How does an antibody grip a mostly helical surface studded with carboxylates? Acidic side chains are costly to pull out of water unless they find a positive charge or a hydrogen-bond donor, and the glycines and serines among them offer little to hold beyond backbone. This is the problem posed by a site on a DUF2267 domain-containing protein from a Hyphomicrobiales bacterium.

Target sequence: MQDLVISIAAKMGIDEALAEKAVSIVLSLVQSQGDDGLVGQLFEKMPGADALATAGTTAIENGDGGGGLMGKLGGMLGGGAGDIMAAVAQLKSDGLDPSQIKEVGGEVLGFAKEKGGADLVDQITSSIPGLEKFL

Starting antibody Fv: VH: DVKLVESGGGLVKLGGSLKLSCAASGFLFSLSKMSWVRQTPEKRLELVAVINGGGSHTYYPDTVKGRFTISRDNAQNTLYLQMSSLKSEDTALYYCARKSQGAFGYIEYWGQGTTLTVSS VL: DVVMTQTPLSLPVSLGDQASISCRSSQSLLGPNGNNYLHWYLQKPGQSPKLLIYKASNRASGVPDRFSGSGSGTDFTLKISRVEAEDLGVYFCSQSLQTLITFGGGTKLEIK

The two are predicted to dock like this:
Amino acid sequence: MQDLVISIAAKMGIDEALAEKAVSIVLSLVQSQGDDGLVGQLFEKMPGADALATAGTTAIENGDGGGGLMGKLGGMLGGGAGDIMAAVAQLKSDGLDPSQIKEVGGEVLGFAKEKGGADLVDQITSSIPGLEKFL
Amino acid sequence: DVKLVESGGGLVKLGGSLKLSCAASGFLFSLSKMSWVRQTPEKRLELVAVINGGGSHTYYPDTVKGRFTISRDNAQNTLYLQMSSLKSEDTALYYCARKSQGAFGYIEYWGQGTTLTVSS
Amino acid sequence: DVVMTQTPLSLPVSLGDQASISCRSSQSLLGPNGNNYLHWYLQKPGQSPKLLIYKASNRASGVPDRFSGSGSGTDFTLKISRVEAEDLGVYFCSQSLQTLITFGGGTKLEIK
């Protein structure tokens, strides 16, 4: 996971702390929204993904990016779409523009395909309601 | 500190229905995988439902599939178990439970439980 | 379904004794990266279960070092080096390799 964080930081011209936070938020979304068994198989092949996903969950909950308001809107929207919006709002609050958010998501999923294989990752992304709209 | 408080247990006749609730606090409920685990009078433990953080994926063993429905309200930090077509073997102490983060999560925290008794 | 078998069903001890509890699974709990998805819980009288050991050998927060877990694949052991009164209760093993977690039948640790 550290290699991915370093690569993203270099590609996007952001510091490693921001890159790590962004990766953590993407992994938190994957873990909270994906099929439990499939996500388990993927994270088994990505040492450190568990810890980063936990940190990402904390960042969404504690962030100033309207986490409380987005949490309320997420509850009103009934789940998957609301959680994706909360993750996007937190990334915007951290200073990422829409193209950078899309790039982080793509880099994380590309790394996941390298470690877990394209078939597993495609099944996971298909199991996340509405995710296709943000990739 | 993690707190899980179950409610809604009681005495129900065979074939009846009952809805359990669990109030959650002290953790990030909306992003946490949750479950219901029951303990029979013989003290055996059985997981009866799992739900992901978003509520889009639910899982049930064959013993309760089609009769039990797990759901969540992330705005109110509340977990539910709707039970129908109740059988005598459903008599148990029902725990609200939080699964650990990460691959193949185990039960990390348990509530105190609420009792369902199914009478003939 | 993964069947979890615990032995013994009852384990009478004197305080200060060593104790050993066995758990066997009907299929391997070893994941591709070498983790064993086998966990131990203690249910003290009148309480809900509490996590004791996770992933075969890791003590949960606040668990004394007299508790140790070992084993791999299908055969696992929980050991208590010196039993104290607060250790009395029912011990359960469980697997989490499947989303639908299953539990052993329990082992009651009690005073002779």

Every structure and every verdict on binding here comes from computation, not measurement. Antibody residues are marked HC (heavy chain) or LC (light chain) and numbered sequentially along each chain; unmarked residues belong to the target.

At the start, HC K33 and HC K99 form salt bridges with D36, the HC CDR2 loop follows the backbone around S32, and LC CDR1 gathers around E44. Each round makes substitutions in the working design, the best one so far.

## Round 1

Do HC G53N, HC G54S and LC P32M make this binder stickier to the target? No, it is predicted to be far less sticky.

Beforehand, both glycines hydrogen-bond backbone to backbone with target S32, and the proline rests on E44. The variant has no reliable pose. Added side chains may crowd the close backbone approach, but no single substitution can be blamed.

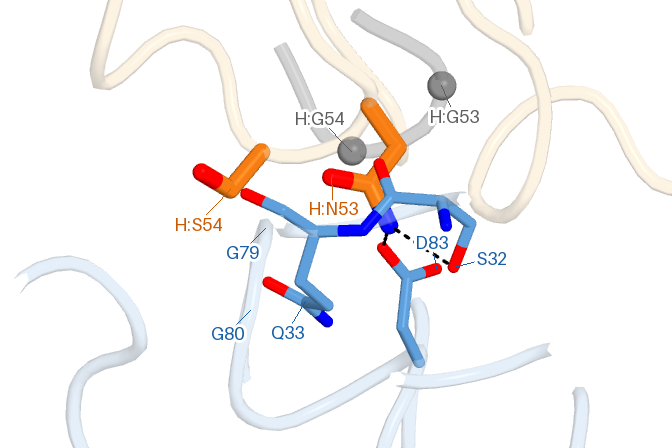
HC G53N and HC G54S near target S32, Q33 and D83, with old side chains gray, new ones orange and target residues blue. Each close-up shows one of several predicted models, with close polar atoms joined by dashes; some don't hold up in repeat predictions, and the text doesn't count them.

## Round 2

True or false: HC Q101L, LC G31A and LC T99N would favor binding. False; they are predicted to disfavor it strongly.

HC Q101 only grazes Q31, T54 and T57, as LC G31 does E44, while LC T99 packs against and hydrogen-bonds to D36. Disturbing that bond could be costly, though the new contacts are too uncertain to tell.

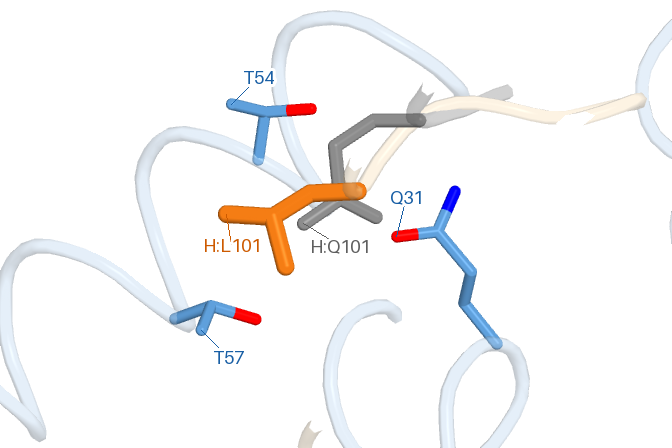
HC Q101L beside target Q31, T54 and T57.

## Round 3

Does HC K33R compromise binding? No, it is a predicted improvement, and it joins the working design.

This CDR1 position forms a salt bridge with D36 both before and after, so the contacts alone do not explain the gain. Arginine's flat guanidinium group offers more hydrogen-bond donors than lysine's amine and may fit the carboxylate better.

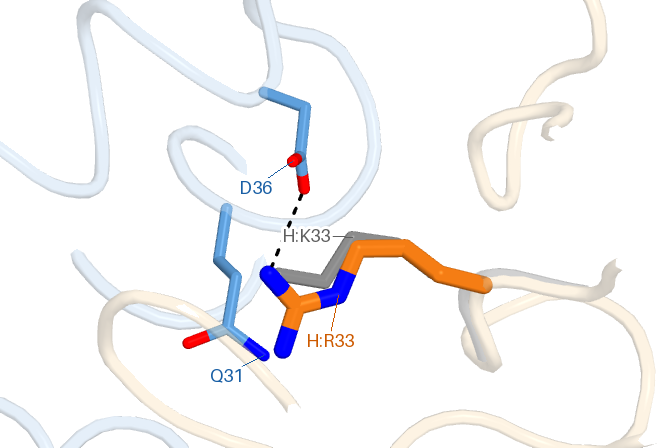
HC K33R with target Q31 and D36.

## Round 4

Could you say whether HC N52F with HC F104Y is a favorable change? No, it is computed to be very unfavorable.

HC N52 hydrogen-bonds to the backbone of Q33 and G34, and HC F104 lies against G40, Q41 and E44. The variant cannot be placed confidently. Phenylalanine's side chain cannot replace those bonds, a plausible cause, although the new tyrosine hydroxyl may also interfere.

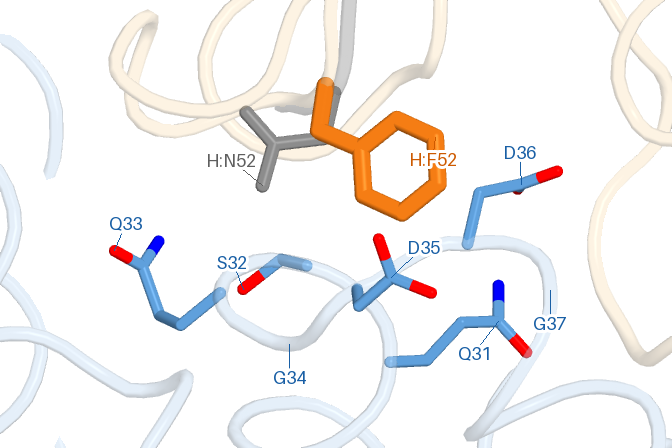
HC N52F, laid onto the earlier pose, near target Q33 and G34.

## Round 5

Do HC L31T, HC H57K and HC Y59R make the binder stickier? No, the prediction is much less sticky.

In the working design, the leucine touches target S32, T57 and M70, the histidine meets D35 and S127, and the tyrosine hydrogen-bonds to D35 and the D36 backbone. No dependable pose emerges afterward. Positive charge near acids apparently cannot make up for the shapes removed.

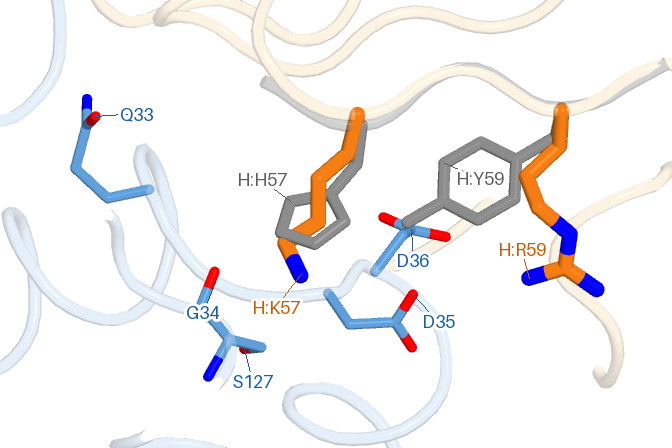
HC H57K and HC Y59R, overlaid on the earlier pose, with target D35, D36 and S127.

## Round 6

True or false: HC L28A, HC K99R and LC T99K would favor binding. False; modelled binding is weaker.

HC A28 gains a backbone hydrogen bond to E61 but loses leucine's packing on T57. HC R99 keeps the D36 salt bridge, whereas LC K99 leaves D36 for G37. Elsewhere, HC Y59 loses D36 and HC S56 loses its Q33 bond, though HC Q101 gains one to T57. A thinner network around D36 may explain the decline.

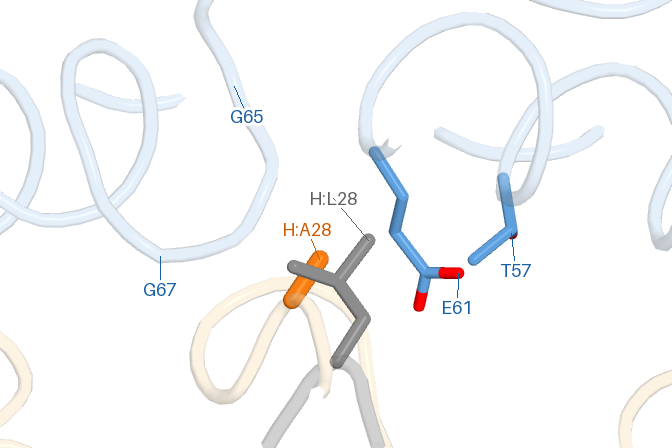
HC L28A near target T57 and E61.

## Round 7

Do HC L31D, HC N52S and LC Y37R compromise binding? Yes, severely, according to the prediction.

These alter the leucine's packing near target S32 and T57, the asparagine's bonds to the Q33 and G34 backbone, and the tyrosine's packing and hydrogen bond with E44. With three patches disturbed and no trustworthy new pose, the cause stays open.

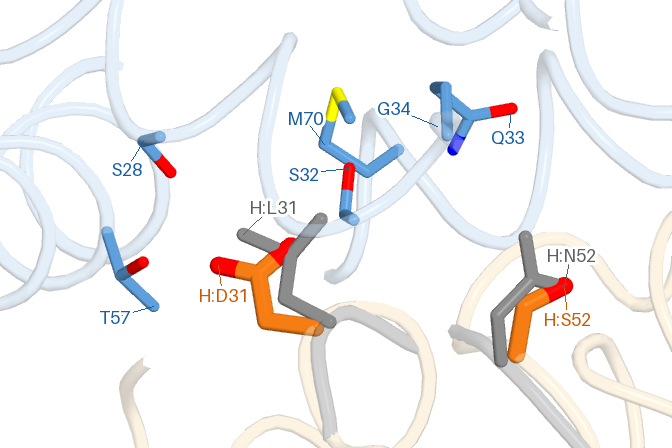
HC L31D and HC N52S, placed on the earlier pose, near target S32, Q33, G34 and T57.

## Round 8

Is HC L31M with LC N33S a favorable change? Yes, it is predicted to be favorable, and both are carried forward.

Methionine keeps the contact with target S32 and trades T57 and M70 for S28 and I60, perhaps because a flexible chain settles better here. LC S33 preserves the hydrogen bonding to E44. HC H57 also gains packing on G34, and HC Q101 a bond to T57. The credit belongs to the pair.

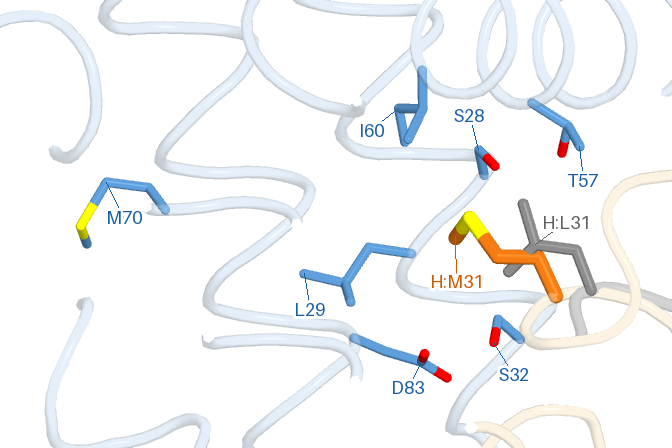
HC L31M among target S28, S32, T57, I60 and M70.

## Round 9

Do HC G53L, HC G54S and HC S56G make the binder stickier? No, it is expected to be far less sticky.

The glycines bond to the target S32 backbone, while HC S56 bonds to the Q33 backbone and touches P129. The variant's placement is uncertain. As in round 1, this CDR2 turn may need glycine's small size or backbone freedom.

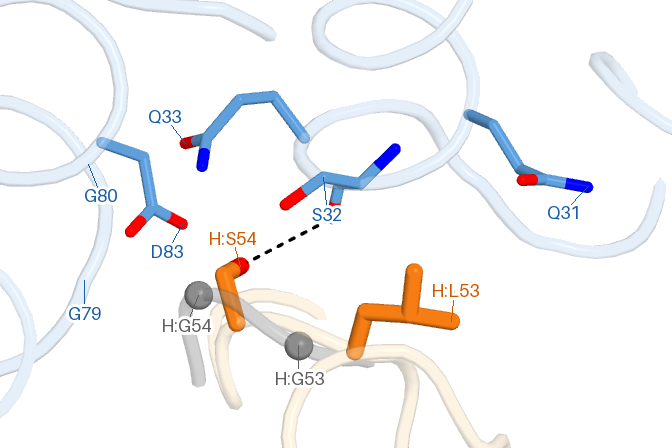
HC G54S and HC G53L near target S32, Q33 and D83.

## Round 10

True or false: HC L28N, HC G54S and HC K99D would favor binding. False; predicted binding falls sharply.

Beforehand, HC L28 covers T57, I60 and E61, HC G54 bonds to target S32, and HC K99 pairs with D36. No convincing pose follows. Aspartate would probably repel D36, but the other substitutions could also contribute.

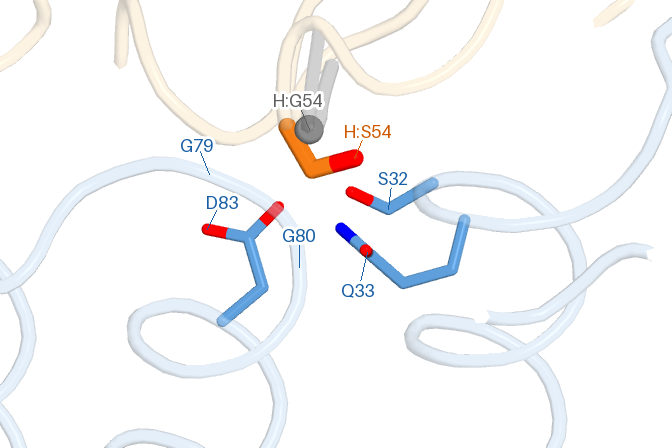
HC G54S, superimposed on the earlier pose, with target S32, G80 and D83.

## Round 11

Does LC P32S compromise binding? No, predicted binding roughly matches the working design, which stays unchanged.

Proline's packing on E44 gives way to a backbone hydrogen bond, and LC S33 now leans on E44. Meanwhile HC S56 loses its Q33 bond and HC Y59 its packing on D35. Gains and losses seem to cancel.

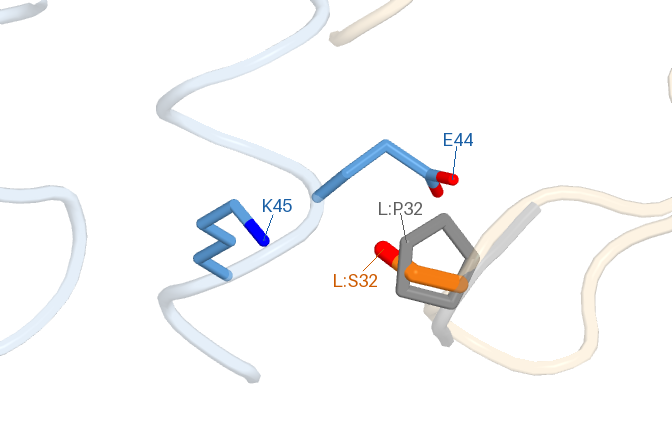
LC P32S beside target E44 and K45.

## Round 12

Would you call LC L30V a favorable change? No, it is computed to be unfavorable.

Neither side chain keeps a steady hold on the target. LC N35 gains a bond to E44, and HC M31 loses contact with I60. These shifts give no clear explanation; the leucine may help shape its CDR1 loop.

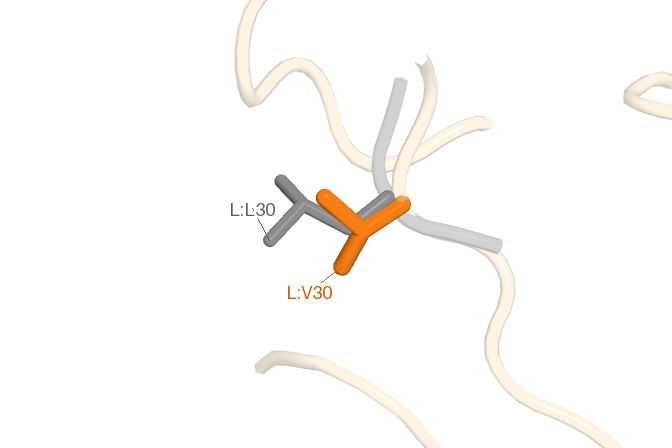
LC L30V, with no target residue near enough to draw.

## Round 13

Does HC G102E make the binder stickier? No, it is modelled as less sticky.

This CDR3 glycine bonds through its backbone to Q31, whereas glutamate only brushes Q31 and D50. HC Q101 picks up a backbone bond to Q31, but the salt bridge from LC K55 to D50 disappears, as does the packing of HC R33 on Q31 and HC M31 on I60. A long, negative side chain probably sits poorly beside D50.

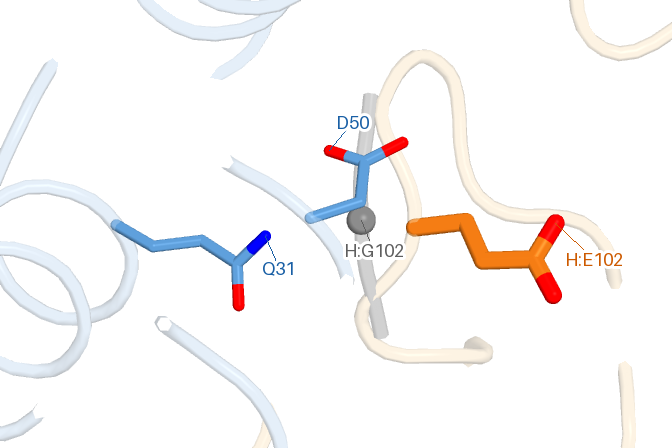
HC G102E with target Q31 and D50.

## Round 14

True or false: HC R33S, HC S56Y and LC Y37N would favor binding. False; they are predicted to weaken it greatly.

HC R33 touches Q31 and pairs with D36, HC S56 meets Q33 and P129, and LC Y37 holds E44. The new contacts cannot be assigned reliably. The shortened side chains may fall short of both acids, and the new tyrosine may crowd its neighbors.

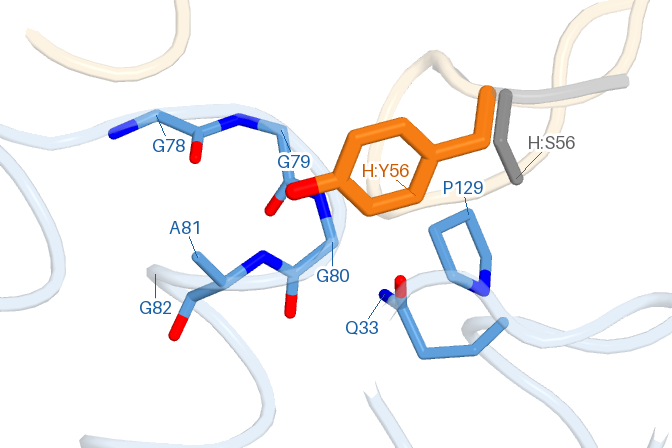
HC S56Y, laid onto the earlier pose, near target Q33, G80 and P129.

## Round 15

Do HC S32R, HC G102S and LC P32S compromise binding? No, together they improve predicted binding and enter the working design.

HC R32 skims T57, where serine has no lasting contact. HC S102 gives up glycine's Q31 bond and only grazes Q31 and D50, but unlike glutamate it leaves the LC K55 salt bridge intact. LC S32 again swaps packing for a backbone bond to E44. HC M31 trades I60 for D83, and framework residue HC A75 gains a backbone bond to G75 and packing on M76. This wider footprint may explain the gain, which cannot be assigned to one substitution; LC P32S alone is about neutral.

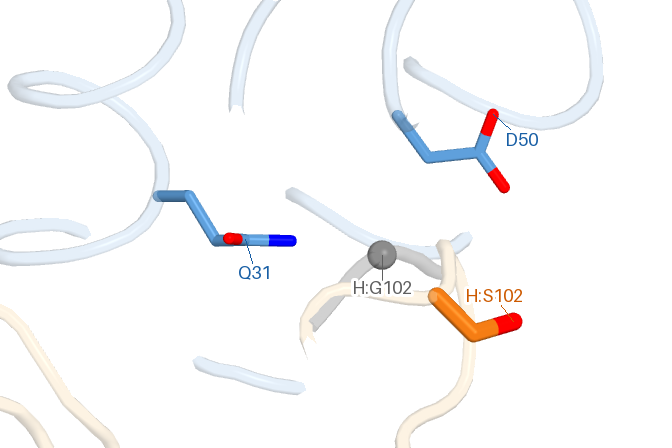
HC G102S with target Q31 and D50.

## What this target wants

The best design comes from round 15 and is predicted to bind far better than the start, with a confidently modelled interface. It carries HC L31M, HC S32R, HC K33R, HC G102S, LC P32S and LC N33S.

Final sequence: VH: DVKLVESGGGLVKLGGSLKLSCAASGFLFSMRRMSWVRQTPEKRLELVAVINGGGSHTYYPDTVKGRFTISRDNAQNTLYLQMSSLKSEDTALYYCARKSQSAFGYIEYWGQGTTLTVSS VL: DVVMTQTPLSLPVSLGDQASISCRSSQSLLGSSGNNYLHWYLQKPGQSPKLLIYKASNRASGVPDRFSGSGSGTDFTLKISRVEAEDLGVYFCSQSLQTLITFGGGTKLEIK

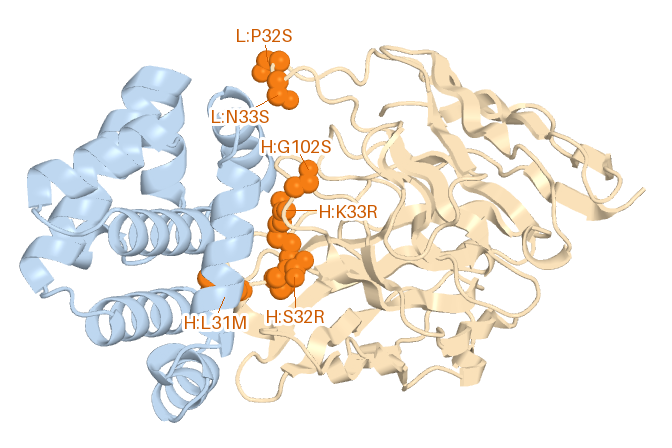
The final complex, with the target pale blue, the binder pale orange and side chains that differ from the start as orange spheres.

The predictions favor well-placed partners for the target's acids. D36 takes salt bridges from HC R33 and HC K99, supported by the hydroxyl-bearing HC Y59 and LC T99; HC K33R is the only substitution shown to help by itself. E44 takes hydrogen bonds from LC S32, LC S33 and LC Y37, plus aromatic packing from HC F104. D50 pairs with LC K55.

They also favor a compact HC CDR2, with HC N52, HC G53, HC G54 and HC S56 bonding to target backbone and the rings of HC H57 and HC Y59 against D35. Sizable nonpolar side chains at HC 28 and HC 31 supply packing, while polar HC Q101 reaches Q31 and T57.

The predictions argue against glutamate at HC 102 and valine at LC 30. Less directly, since these changes come in groups, they discourage adding bulk to the HC CDR2 turn, removing partners of D36 or E44, and replacing fitted rings with positive charges simply because the site is acidic.